Design review of a minibinder against a Txe/YoeB family toxin

The starting design is a helical minibinder of 94 residues that lays its first two helices against a Txe/YoeB family addiction module toxin from Longimicrobium sp. Nothing here is measured in the lab: the structures are predicted, and each effect is judged by the prediction's score for the interface.

Target sequence: MSSSGSIMTAAKRRADEPATSPAVPKEDRQAIVFSRFRQDLAWWIGSSPRTALRVMRLVEEIVRDPYFGTGKPEGLKHDKLGSWSRRITDSDRLIYLVQGASVYFLAARWHYERR

Starting binder: DREAEFQVIQRFALQALKRFAGTGGLSEEQREILEELLVARPEVFDGYEFSPELEELLEEFASRDPEEISDEELQRFLRLFFAAFRRQQRRRRQ

Here is the predicted structure of the unmutated complex.
Amino acid sequence: MSSSGSIMTAAKRRADEPATSPAVPKEDRQAIVFSRFRQDLAWWIGSSPRTALRVMRLVEEIVRDPYFGTGKPEGLKHDKLGSWSRRITDSDRLIYLVQGASVYFLAARWHYERR
Amino acid sequence: DREAEFQVIQRFALQALKRFAGTGGLSEEQREILEELLVARPEVFDGYEFSPELEELLEEFASRDPEEISDEELQRFLRLFFAAFRRQQRRRRQ
Repeated sequence: MSSSGSIMTAAKRRADEPATSPAVPKEDRQAIVFSRFRQDLAWWIGSSPRTALRVMRLVEEIVRDPYFGTGKPEGLKHDKLGSWSRRITDSDRLIYLVQGASVYFLAARWHYERR
Repeated sequence: DREAEFQVIQRFALQALKRFAGTGGLSEEQREILEELLVARPEVFDGYEFSPELEELLEEFASRDPEEISDEELQRFLRLFFAAFRRQQRRRRQ
């Protein structure tokens, strides 16, 4: 007997995951924070604390699931390094790399210009 | 081509950071330079003169998996790269 309820999509989307149940804490990937990222975050703290908070919320989302979340996760097509981005503002991006059980946070004020 | 060389340098900078940054195998200055390269654009190398040895190494590395490079090979890359970096920094400040 298949069950279908108001939350079936969550269970169905995670049907094959051993799925860290809500009662079991998920294991976050290790965050490795590069100096450019620290400098960018400090700049946001001084210029727009609200934006700095958004950066930190993105960091928390990324370490839990680097491929799903807010800010339109996107792999950079022309980047052979395999970097990913999240939108911080209309023009600024958070750049990160996923390497096994670690996420490397590279920049938090990165703006890709067409120059 | 310059863009391809830049991408090789980026990939191997990442390998060096992964292997050596937490172990004291890179100076703080070296670590910061390598970290900045990961978000840089190819134009940062405009005007650089790479030694023939470095050029040859970059060509060889272009076809290899960075994770398969030995520590000794990676340290040779770092030595050659930072020699080019120091030479360019002197030119820009003169």

Residues belong to the binder unless marked as the target's. On helix 1, Q7 rests against target K80, while Q10, L14 and L17 cover a hydrophobic patch of target F34, L81 and L97. K18 hydrogen-bonds to target Q99. On helix 2, E35 hydrogen-bonds to target S35, E36 forms a salt bridge with target R36, and L38 and V39 meet target L106. This design is the current lead until a candidate beats it.

The first candidate makes the loop substitution R41→D and comes out behind in the prediction. Neither side chain keeps a steady contact with the target, so the contacts do not explain the cost of this charge reversal.

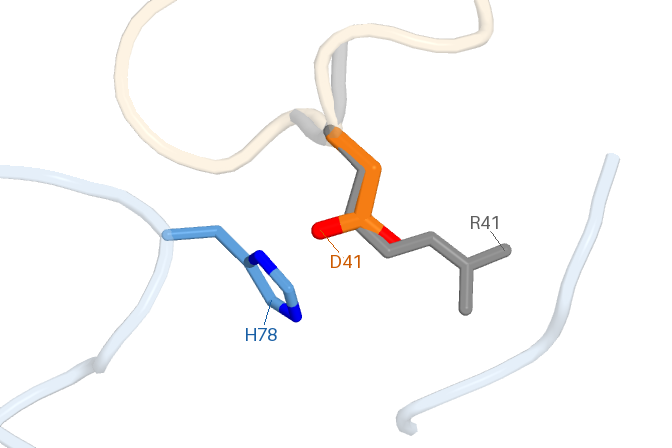
R41→D near target H78, with the old side chain in gray, the new one in orange and the target in blue. Here and below, any dashes link polar atoms that lie close in one sampled model; the text follows the consensus of the predictions, so the two can differ.

With E32→S, E35→L and E43→K, the predicted effect is strongly negative, and the binder has no reliable placement. In the lead, E32 only grazes target S35 and E43 has no steady partner. Leucine cannot make the side-chain hydrogen bonds of E35, a plausible cause that this combination does not isolate.

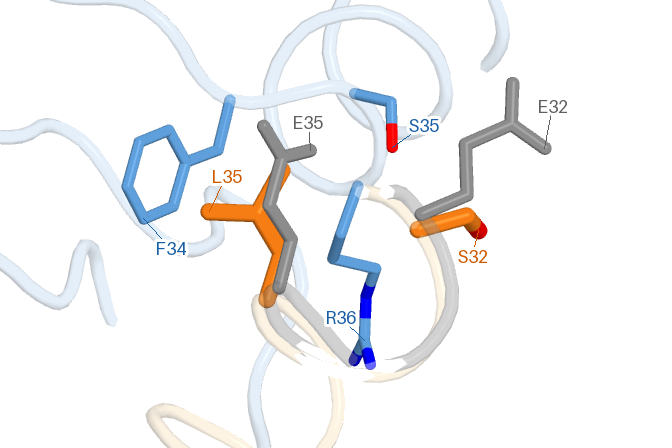
E35→L and E32→S overlaid on the lead's pose, beside target F34, S35 and R36.

Combining E35→Q, E36→D and V39→E on helix 2 is far inferior by the score, leaving the binding mode uncertain. The acid paired with target R36 gets shorter, position 35 loses its charge, and a carboxylate replaces the valine against target L106. Any of these could contribute.

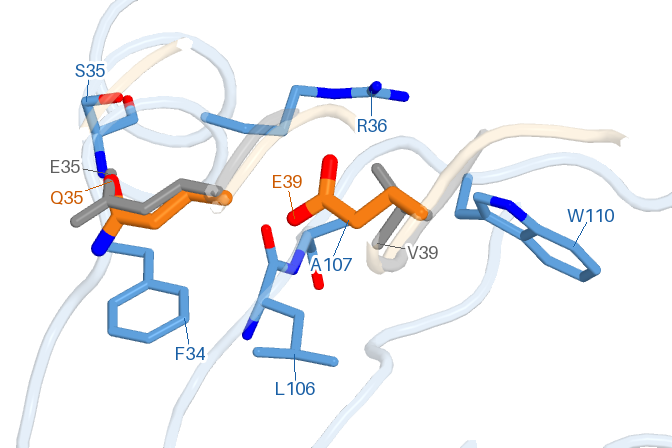
V39→E and E35→Q overlaid on the lead's pose, near target S35, R36 and L106.

E35→I alone is predicted to bind much more weakly, with no dependable pose. Glutamate lies against target F34 while hydrogen-bonding to both the backbone and side chain of target S35. Isoleucine offers only hydrocarbon, which suggests that this site needs the polar tip.

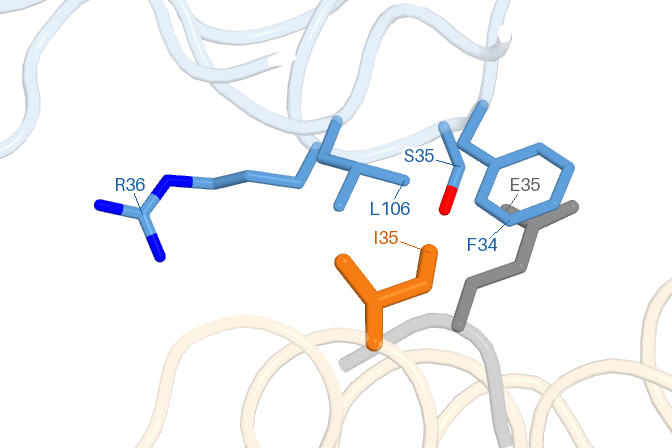
E35→I with target F34, S35, R36 and L106.

The candidate carrying R11→K, L14→H and E36→M falls far behind in the prediction and cannot be placed with confidence. R11 only brushes the target, so the likelier causes are a polar histidine where leucine meets target L81 and L97, and the removal of the salt bridge to target R36.

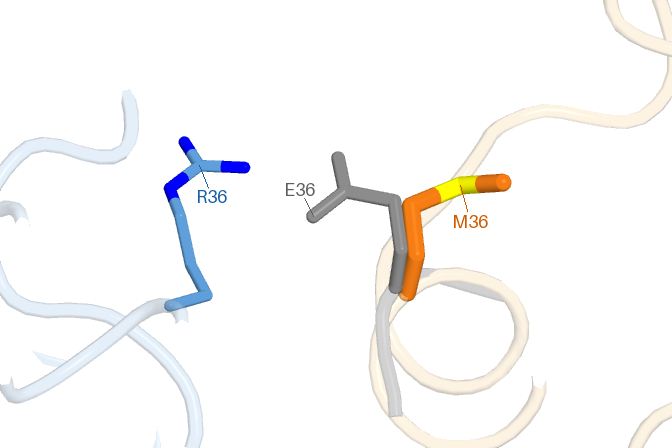
E36→M overlaid on the lead's pose, beside target R36.

F61→L, in helix 3, leaves the score essentially unchanged. Neither residue makes a steady contact with the target, and the substitution is not kept.

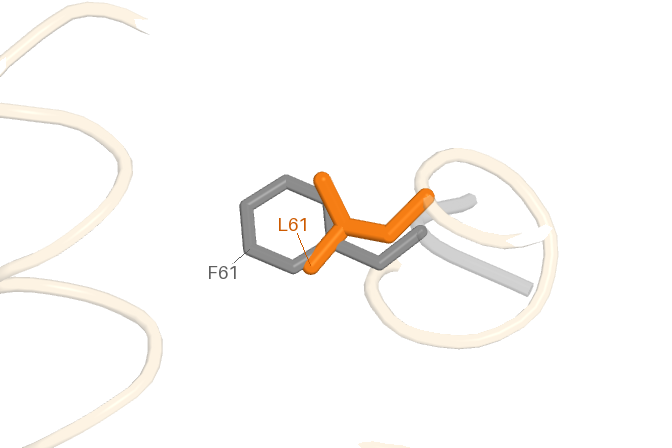
F61→L, with no target residue close enough to draw.

Together, Q7→D, R11→T and V39→Y have a large negative predicted effect, and no trustworthy complex emerges. Tyrosine may be too bulky for the valine's place against target R36 and L106, although replacing Q7 could also disturb its contact with target K80.

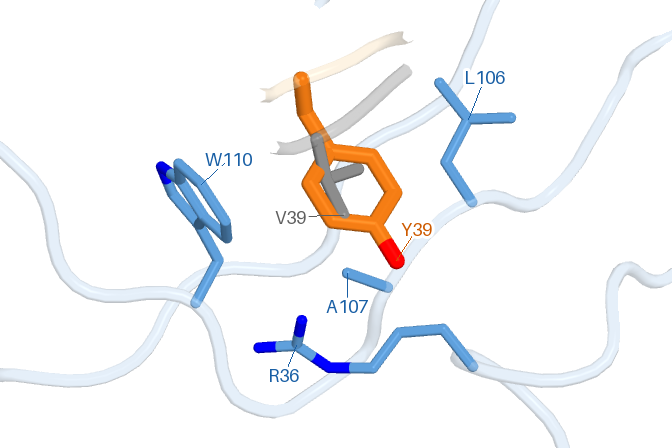
V39→Y with target R36, L106, A107 and W110.

The set R11→L, L17→I and R41→W is superior by the score and becomes the current lead. Position 11 still skims target K80 and L81, and position 17 still meets target F34. The clearest difference is at W41, which lies against target W110, Y112 and R114 where arginine had no steady partner. An indole suits aromatic and arginine neighbours, so it probably contributes, though it is not tested alone. Elsewhere, E32 settles against target S35 and L38 loses target L106.

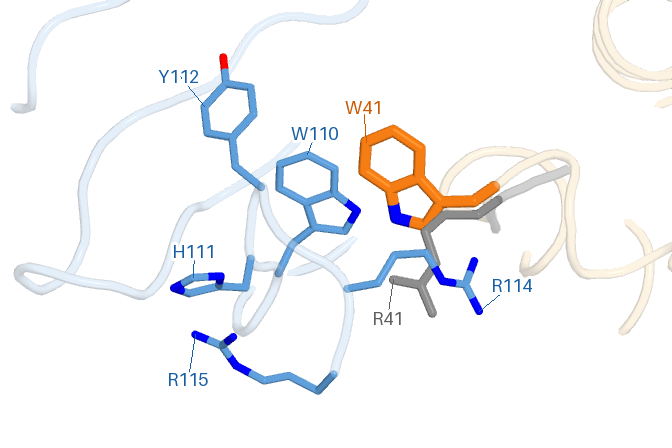
R41→W with target W110, Y112 and R114.

Adding Q10→K, L38→M and Q88→E gives a candidate predicted to bind more tightly, and all three are carried forward. K10 keeps the contact with target L81 and adds a salt bridge to target D79. The longer, flexible M38 reaches target L106 as well as target F34 and L81, while position 88 remains without a partner. Hydrogen bonds are also gained from Q7 to the backbone of target K80 and from E35 to target S35. The benefit may come from charge pairing, packing or both.

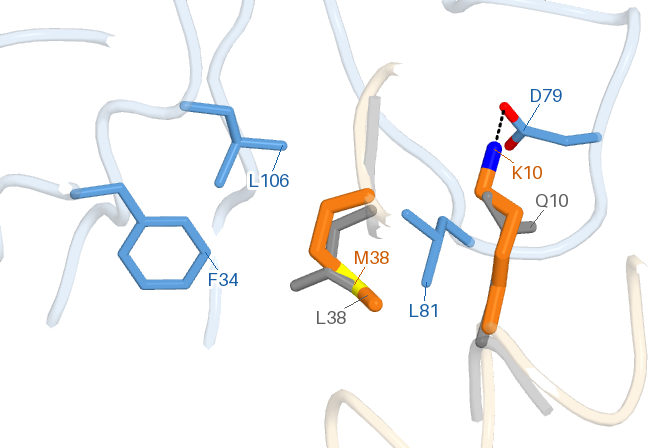
L38→M and Q10→K with target F34, D79, L81 and L106.

Against this new lead, E32→L, E35→M and E43→D come out far behind in the prediction, without a credible pose. Methionine cannot reproduce the hydrogen bonds from E35 to target S35. In the lead, E43 now pairs with target R114, so shortening that acid may add to the loss.

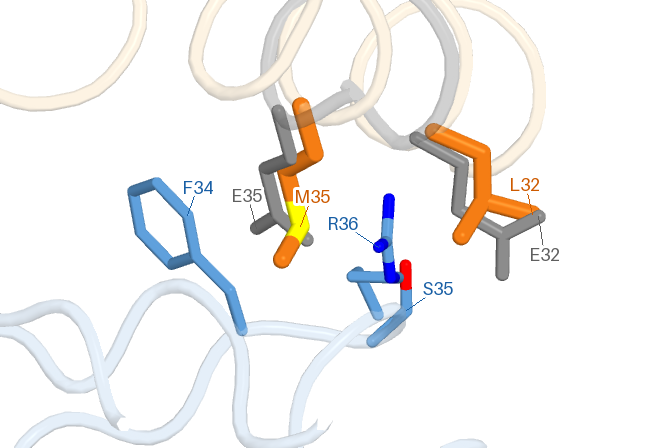
E35→M and E32→L overlaid on the lead's pose, beside target F34, S35 and R36.

E32→W, joined by the reversions M38→L and W41→R, is inferior by the score. L38 touches the same residues as methionine, but W32 makes only glancing contact where glutamate rested on target S35. R41 merely brushes the target loop, whereas W41 in the lead lies against target H78, W110 and R114. Looser packing at positions 32 and 41 is the likely explanation.

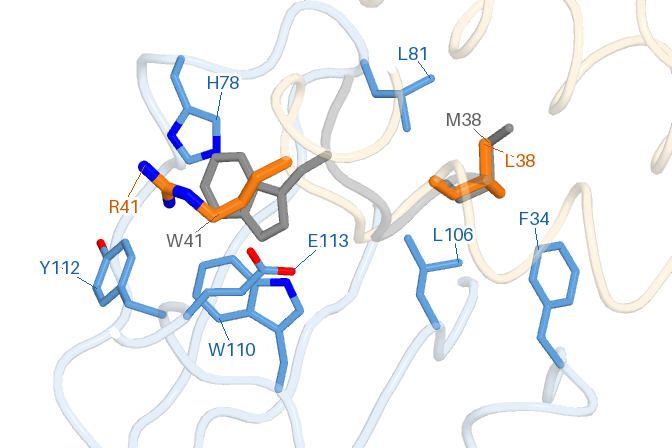
W41→R and M38→L with target F34, H78, L106 and W110.

For E3→F in helix 1, the predicted effect is negative. Phenylalanine reaches target H78, whereas glutamate had no steady partner. The contacts leave the loss unexplained, a reminder that an extra contact need not improve a design.

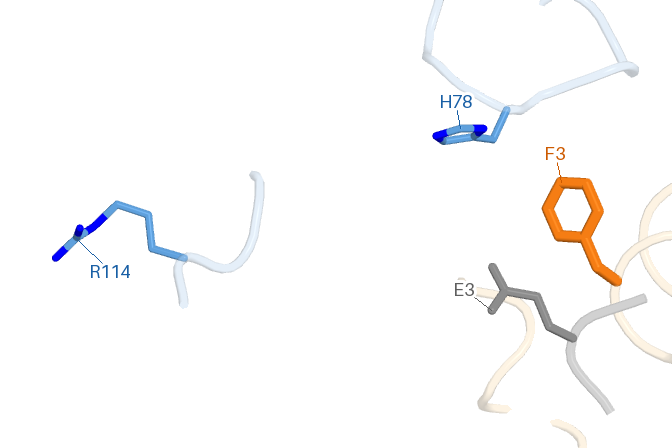
E3→F with target H78 and R114.

A candidate with Q7→K, E35→Q and V39→K is predicted to bind far more weakly, and its position on the target is unresolved. In the lead, V39 sits among target I95, L106 and W110, with a backbone hydrogen bond to the last. A charged lysine probably fits that hydrophobic site poorly, but the other substitutions also alter residues that hydrogen-bond to target K80 and S35.

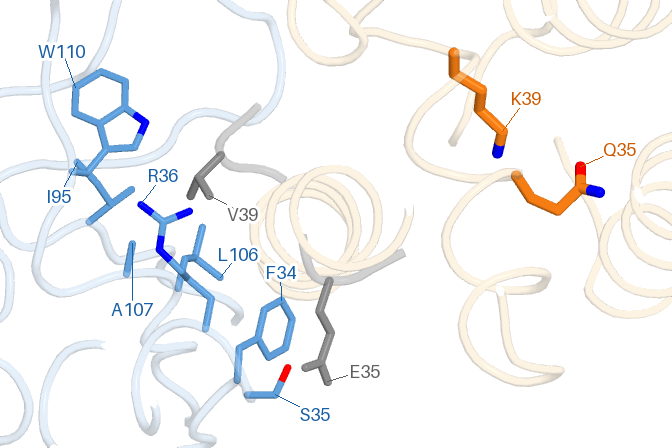
V39→K and E35→Q overlaid on the lead's pose, near target S35, I95, L106 and W110.

Q7→R, L14→G and P42→F are together much inferior by the score, yielding no reliable arrangement. Glycine removes the side chain covering target L81, L97 and Q99 and tends to destabilize helices. Replacing Q7 at target K80, or the loop proline that grazes target R114, may matter too.

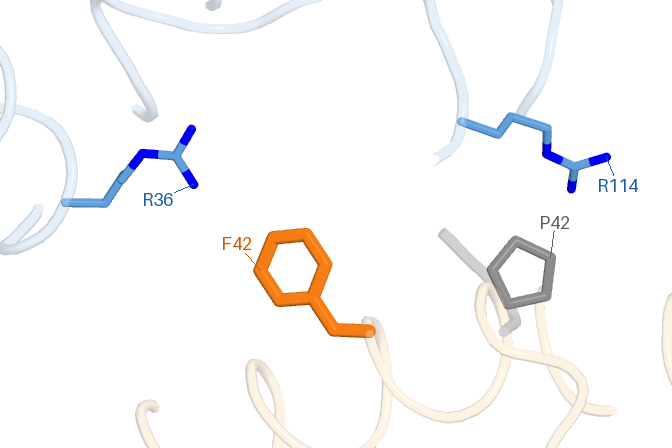
P42→F overlaid on the lead's pose, near target R36 and R114.

The single substitution L14→F comes out ahead in the prediction and joins the current lead. Phenylalanine retains the contacts with target L81, L97 and Q99 and extends to target F34 and Y104. Its ring appears to fill this partly aromatic patch more completely, even though K10 no longer rests on target L81.

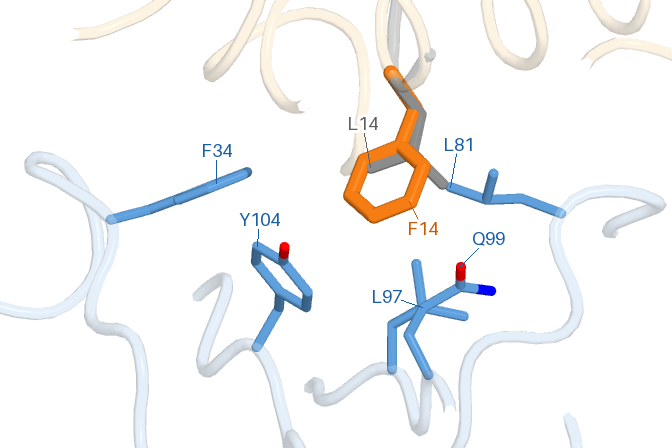
L14→F with target F34, L81, L97, Q99 and Y104.

With F14→I, K18→E and V39→L, the predicted effect is sharply negative. I14 keeps only target L97 and Y104, and E18 loses the hydrogen bond to target Q99. L39 retains the valine's neighbours but not its backbone hydrogen bond. E36 also parts from target R36, and W41 from target W110 and Y112, suggesting a broad loosening that cannot be assigned to one substitution.

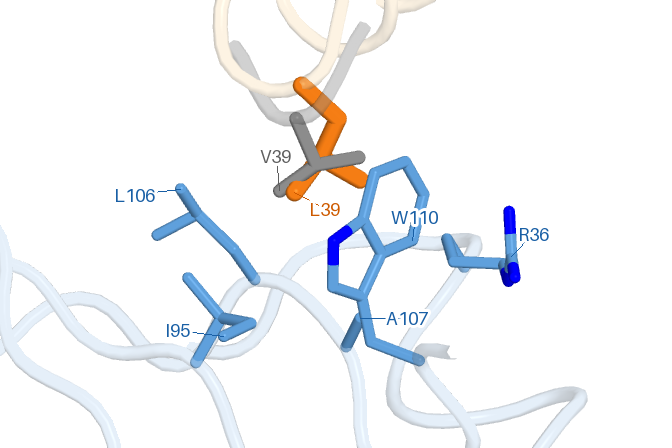
V39→L with target R36, I95, L106 and W110.

The best design overall is the lead produced by L14→F, which also carries Q10→K, R11→L, L17→I, L38→M, R41→W and Q88→E. It is far superior to the start by the score, and its interface is predicted with confidence.

Final binder: DREAEFQVIKLFAFQAIKRFAGTGGLSEEQREILEELMVAWPEVFDGYEFSPELEELLEEFASRDPEEISDEELQRFLRLFFAAFRREQRRRRQ

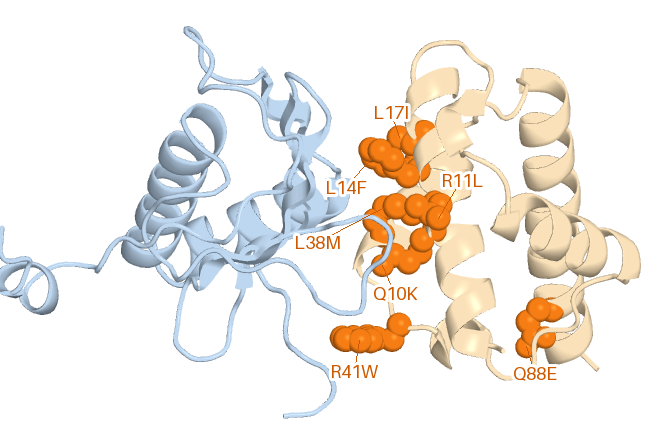
The final complex, with the target in pale blue, the binder in pale orange and side chains that differ from the start as orange spheres.

The predictions favor a hydrophobic centre with polar anchors around it. Position 14 does best with an aromatic ring spanning target F34, L81, L97 and Y104, flanked by L11, I17 and M38. A compact valine at 39 fits against target I95, L106 and W110, and tryptophan at 41 extends the interface along target W110 and Y112. Of the retained substitutions, only L14→F is shown to help on its own.

Among the polar positions, the predictions favor glutamate at 35 for its hydrogen bonds to target S35. The modelled interface also pairs K10 with target D79, E36 with target R36 and E43 with target R114, while Q7 hydrogen-bonds to the backbone of target H78 and K80, and K18 to target Q99.

Single substitutions argue against isoleucine at 35, aspartate at 41 and phenylalanine at 3. On evidence from combinations alone, the predictions also disfavor leucine, methionine or even glutamine at 35, histidine, glycine or isoleucine at 14, and larger or charged side chains at 39.